Mutating an antibody Fv against a Sorangium cellulosum PAS domain protein

The starting design was an antibody Fv set against loops and neighboring helices and strands of a PAS domain-containing protein from Sorangium cellulosum. All structures and binding outcomes here were computed rather than measured.

Target sequence: MGTKDRVEDWHDVLDNASLGVHLVDANGKILWANKLELELLGYTREEYINRHVADFHVDKDVIDQILCSLAGTSKLASYPARLRAKDGSMKHVLINSSVFKRDGQFVHSRCFTSFISETVYEQLKSEMLRGRRAG

Starting design: VH: EVQLVESGGGLMRPGGSLKLSCAASGFSFSTYLMSWVRQTPEKRLEWVAYISGDGSTKYYADTEKGRFTISRDNAKNTLYLQLSSLKIEDTAMYYCVRVEMPGPALDYWGQGTSVTVSS VL: DIKMTQSPSSMYASLGERVTFTCKASQDIYNDLSWFQQRPGKSPKTLIYRADNLLDGVPSRFSGSGSGQDYSLTISSLEYEDMGVYFCLQDSDDPWTFGGGTKLELK

Numbering runs sequentially along each chain. The first two heavy-chain CDR loops met target residues Asp87 to Met90, while the third reached target Tyr43, Phe56, Arg84 and Lys86. The light chain faced target Asp55 and Lys60. Each mutant was compared with its parent, the best design at the time.

The first mutant combined heavy Thr57Met with light Arg50Trp. The threonine had hydrogen-bonded to the backbone of target Met90, and the arginine had formed a salt bridge with target Asp55. It was predicted to bind far worse. No reliable pose emerged, perhaps because neither hydrophobic replacement could reproduce those polar contacts.

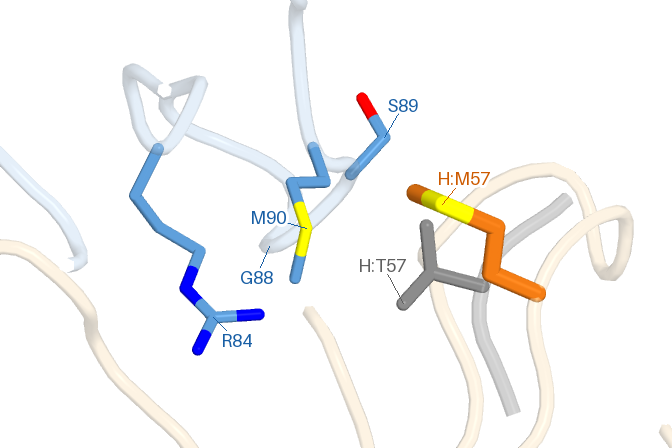
Heavy Thr57Met laid onto the parent's pose near target Ser89 and Met90, with the old side chain gray, the new one orange and the target blue. Throughout, dashed lines are the polar contacts of just the one model drawn; only those that persist from model to model count as bonds in the text.

Heavy Ser30Gly/Gly53Ser/Asp54Thr changed residues around target Asp87, which the serine had grazed and the other two had hydrogen-bonded. These mutations were predicted to impair binding severely. The Fv could not be placed with confidence; possibly the turn needed glycine's flexibility.

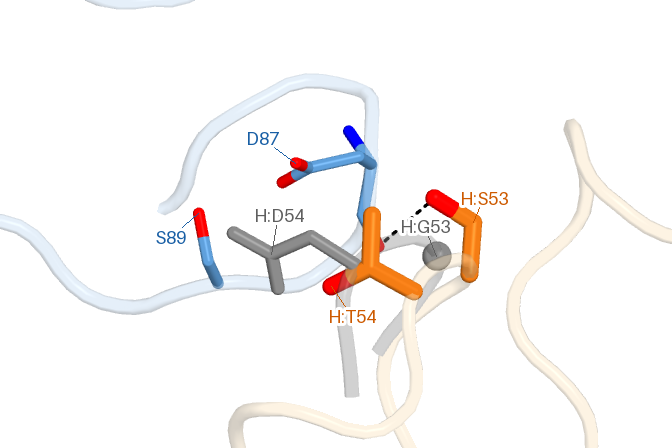
Heavy Gly53Ser/Asp54Thr beside target Asp87 and Ser89.

Next came heavy Leu33Ile with light Tyr30Leu. The leucine had bonded to target Asp87, backbone to backbone, and rested against target Gly88, while the tyrosine had leaned on target Lys60. This was a much poorer predicted binder. Its placement was uncertain, so contacts could not show which mutation mattered.

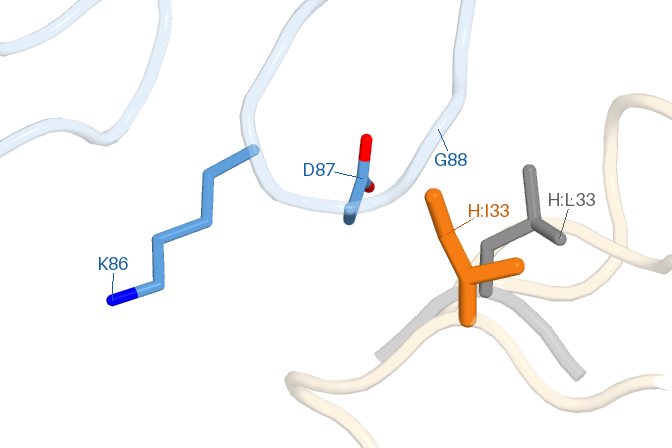
Heavy Leu33Ile beside target Lys86, Asp87 and Gly88.

Heavy Pro102Gln with light Asp32Ser replaced a proline nestled against target Tyr43, Arg51 and Phe56, and an aspartate paired with target Lys60. The pair was expected to reduce affinity sharply. No dependable pose was found, though a flexible, polar glutamine may suit that aromatic patch less than a compact ring.

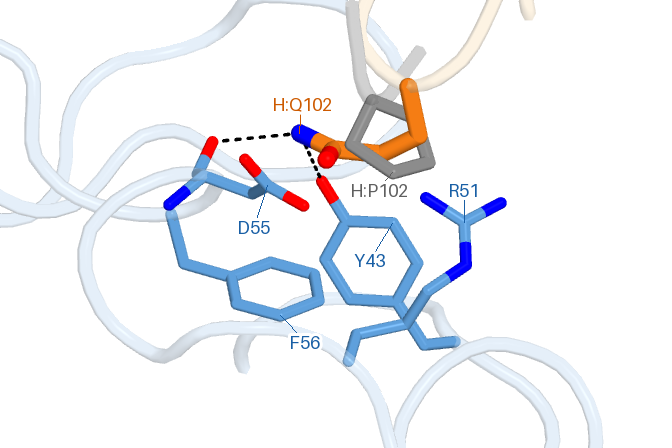
Heavy Pro102Gln among target Tyr43, Arg51 and Phe56.

Heavy Leu33Arg/Tyr50Asp/Thr57Asn altered the leucine bonded to target Asp87, a tyrosine grazing target Arg84, and the threonine bonded to target Met90. The combination was predicted to be very damaging. The complex was left unresolved; two new charges may have been costly to bury.

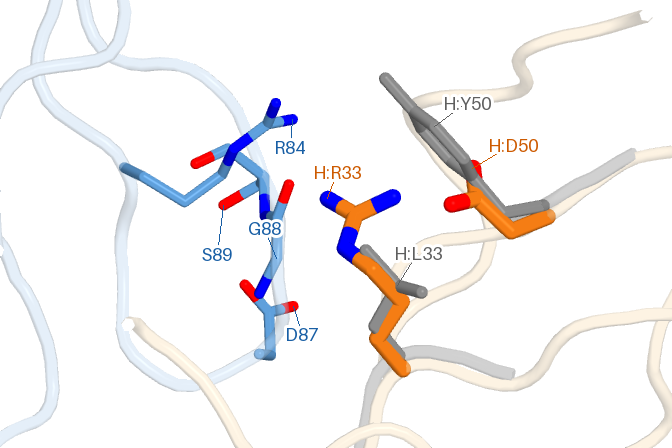
Heavy Leu33Arg/Tyr50Asp laid onto the parent's pose near target Arg84, Asp87 and Gly88.

Heavy Thr31Asn with light Tyr30Glu changed a threonine that had brushed target Lys86 and Asp87, and the tyrosine on target Lys60. This mutant was predicted to bind worse. The asparagine stayed peripheral, but the glutamate lost the packing and sat near target Asp64, suggesting repulsion between the acids.

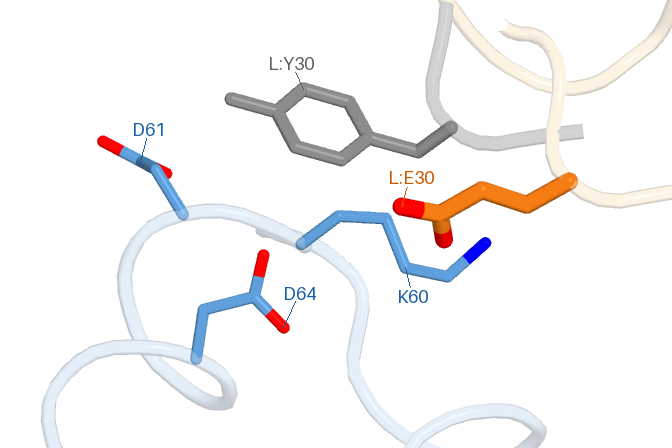
Light Tyr30Glu near target Lys60, Asp61 and Asp64.

Light Asp32Gly/Asp93Asn replaced two aspartates, the first salt-bridged to target Lys60 and the second without a lasting contact. The mutations were predicted to improve binding, and this mutant became the parent. The glycine made no stable contact, and the asparagine only brushed target Asp61. However, light Ser92 now packed against target Lys60, and heavy Tyr50 against target Arg84. Shedding negative charge near the target's aspartates may have outweighed the lost salt bridge.

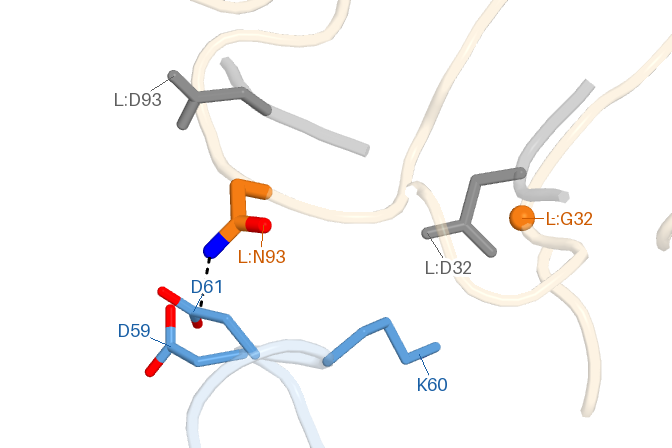
Light Asp32Gly/Asp93Asn near target Asp59, Lys60 and Asp61.

Heavy Leu33Gln/Tyr59Thr changed the leucine on target Asp87 and Gly88, and a tyrosine that had hydrogen-bonded to target Arg82 and lain against target Met90. The mutant was a far poorer predicted binder. The threonine lost both contacts, and the glutamine kept its packing but not its backbone bond. Heavy Gly53 also lost a bond to target Asp87. Loosening that loop probably cost more than a new salt bridge between light Asp91 and target Lys60 returned.

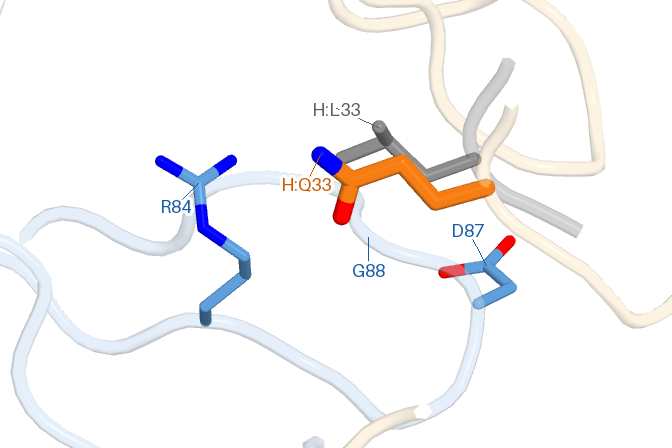
Heavy Leu33Gln beside target Arg84, Asp87 and Gly88.

Heavy Tyr59Glu/Pro102Trp with light Ser92Asp replaced that same tyrosine, the proline on target Tyr43 and Phe56, and the serine on target Lys60. Together they were predicted to impair binding greatly. No convincing pose remained. Tryptophan may have been too bulky, though the added acids could also have contributed.

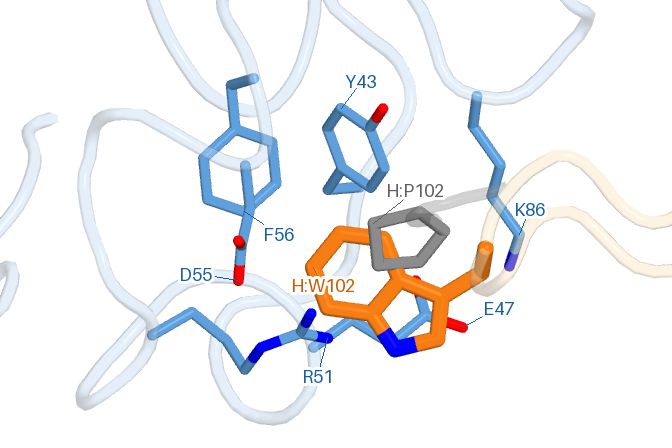
Heavy Pro102Trp among target Tyr43, Arg51 and Phe56.

In heavy Met101Gln/Pro104Asp/Ala105Ile, only the methionine had steadily engaged the target, at Arg84, Lys86 and Gly88. The set was expected to enhance affinity and was carried forward. The glutamine kept a backbone hydrogen bond to target Lys86 and reached target Tyr43, the aspartate formed a salt bridge with target Arg84, and the isoleucine found no partner. Heavy Gly103 gained a backbone bond with target Asp55, and light Asp94 paired with target Arg82, although heavy Gly53 lost a bond to target Asp87. Better charge pairing plausibly helped, but no mutation was tested alone.

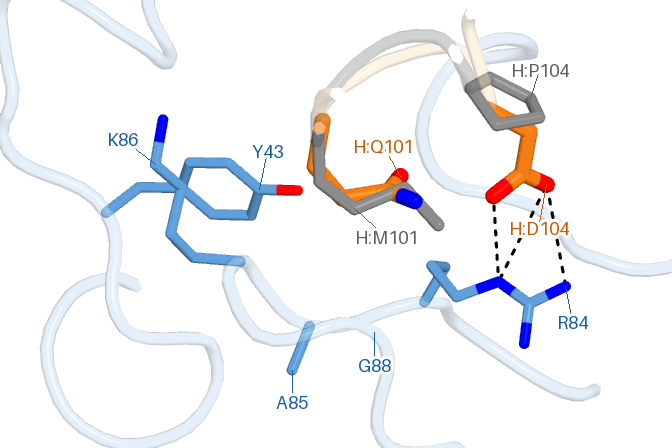
Heavy Met101Gln/Pro104Asp near target Tyr43, Arg84 and Lys86.

Heavy Ser52His/Gln101Ser changed a serine lying against target Gly88 and Ser89, and the new glutamine on target Tyr43, Arg84 and Lys86. This mutant was predicted to bind much worse. The histidine kept the same neighbors, heavy Ser101 held only target Lys86, and heavy Leu33 lost its bond to target Asp87. Histidine may have crowded the loop, while serine seemed too short to fill the glutamine's place.

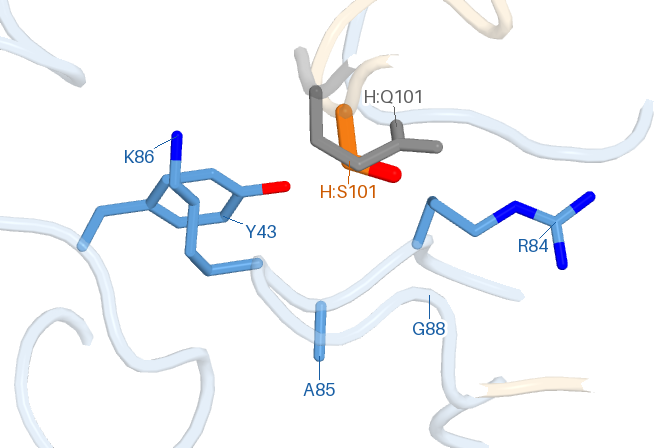
Heavy Gln101Ser near target Tyr43, Arg84 and Lys86.

Heavy Thr31Arg came with light Asp91Asn/Pro95Val. The threonine had skimmed target Lys86 and Asp87, the aspartate had skimmed target Val58 and Lys60, and the proline had no consistent contact. The combination was predicted to be advantageous and gave the next parent. The new residues made at most glancing contact, while heavy Thr57 lost packing against target Met90 and light Asn93 lost a hydrogen bond to target Asp61. The contacts did not explain the gain.

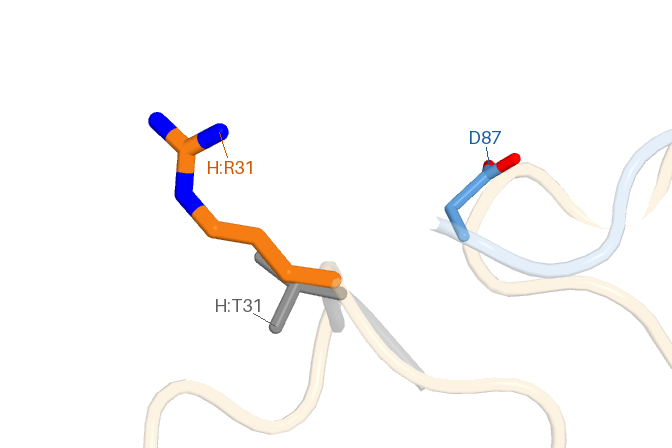
Heavy Thr31Arg beside target Asp87.

Heavy Arg31Tyr/Asp54Leu with light Asn93Leu replaced that arginine, the aspartate bonded to target Asp87, and an asparagine grazing target Val58 and Asp59. These mutations were expected to reduce affinity markedly. The pose became unreliable, perhaps because hydrophobic side chains now faced charged loops.

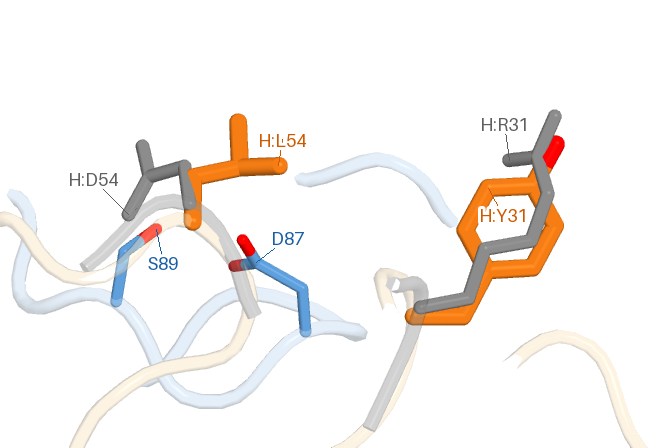
Heavy Arg31Tyr/Asp54Leu laid onto the parent's pose near target Asp87 and Ser89.

Heavy Gly53Pro/Gly103Ala changed glycines whose backbones had bonded to those of target Asp87 and Asp55, respectively. The pair was predicted to be highly damaging. Both bonds gave way to simple packing, and heavy Leu33 lost its hold on target Asp87 and Gly88. Proline lacks an amide hydrogen, and both replacements restrict the backbone, which probably spoiled the bonding geometry.

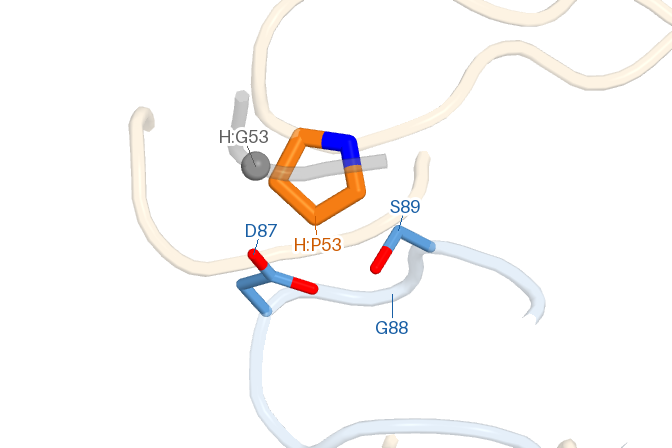
Heavy Gly53Pro beside target Asp87, Gly88 and Ser89.

Heavy Tyr59Glu with light Tyr30His exchanged two tyrosines, the first on target Arg82 and Met90, the second on target Lys60, Asp61 and Asp64. The mutations were predicted to be tolerated, with binding about unchanged, and the parent was kept. The glutamate lost contact, whereas the histidine preserved the packing and hydrogen-bonded to target Asp64. Either the effects cancelled or both were small.

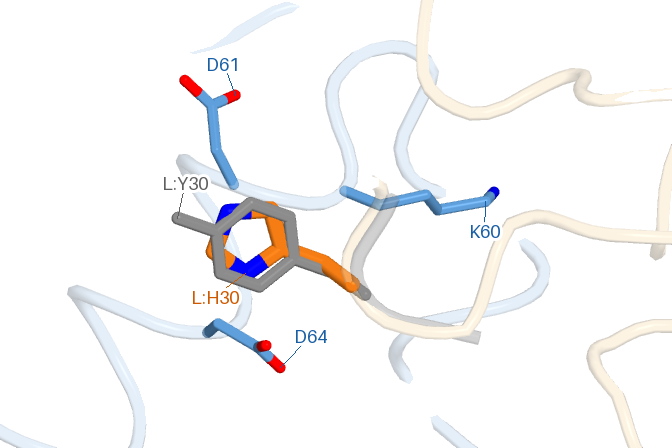
Light Tyr30His near target Lys60, Asp61 and Asp64.

Heavy Asp54Lys/Pro102Gln replaced the aspartate bonded to the like-charged target Asp87, and the proline against target Tyr43, Arg51, Asp55 and Phe56. The mutant was predicted to bind far worse. Despite its opposite charge, the lysine scarcely reached target Asp87, and heavy Leu33 lost its bond there. The new glutamine kept most of the proline's contacts, but heavy Gln101 left target Tyr43. Either mutation may have shifted the fit.

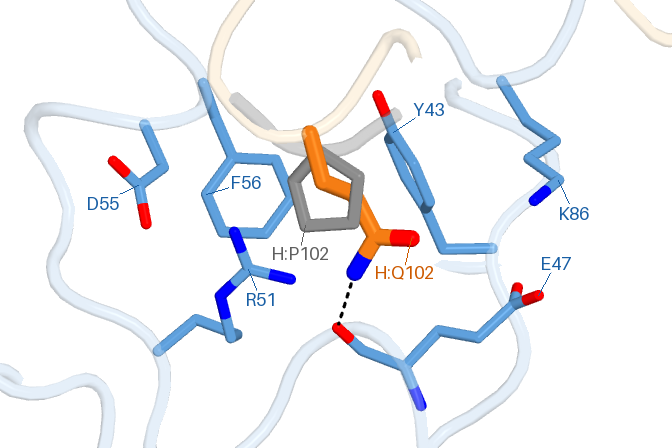
Heavy Pro102Gln among target Tyr43, Arg51, Asp55 and Phe56.

The best design carried heavy Thr31Arg/Met101Gln/Pro104Asp/Ala105Ile and light Asp32Gly/Asp91Asn/Asp93Asn/Pro95Val. It was a far better predicted binder than the start, with a confidently modelled interface.

Final design: VH: EVQLVESGGGLMRPGGSLKLSCAASGFSFSRYLMSWVRQTPEKRLEWVAYISGDGSTKYYADTEKGRFTISRDNAKNTLYLQLSSLKIEDTAMYYCVRVEQPGDILDYWGQGTSVTVSS VL: DIKMTQSPSSMYASLGERVTFTCKASQDIYNGLSWFQQRPGKSPKTLIYRADNLLDGVPSRFSGSGSGQDYSLTISSLEYEDMGVYFCLQNSNDVWTFGGGTKLELK

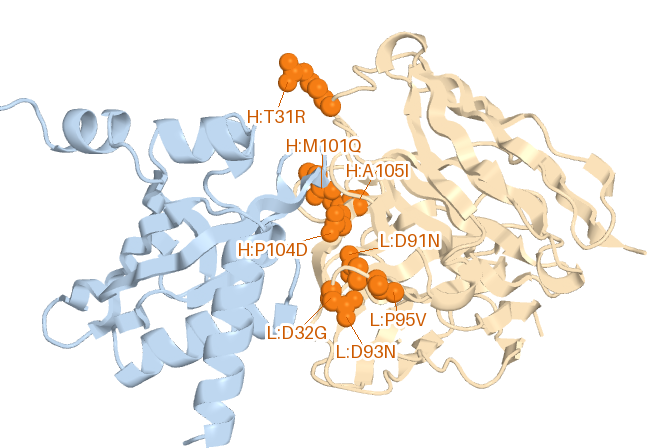
The final complex, with the target pale blue, the binder pale orange and side chains that differ from the start as orange spheres.

Above all, the predictions favored a backbone grip on target Asp87, made by heavy Leu33, Gly53 and Asp54 beside a small heavy Ser52. Every severely impaired mutant that still had a reliable pose had lost the bond from heavy Leu33. In the third heavy loop, they favored a long side chain at 101, proline at 102 against the target's aromatic patch, glycine at 103 and an acid at 104 facing target Arg84.

On the light chain, they favored a ring at 30 and fewer acids near target Asp59 to Asp64, while light Arg50 and Asp94 paired with target Asp55 and Arg82. Because mutations came in groups, these preferences remained inferences. The changes to avoid appeared to be added bulk or stiffness beside the backbone bonds, replacement of heavy Leu33 or Pro102, and negative charge facing the target's acidic stretch.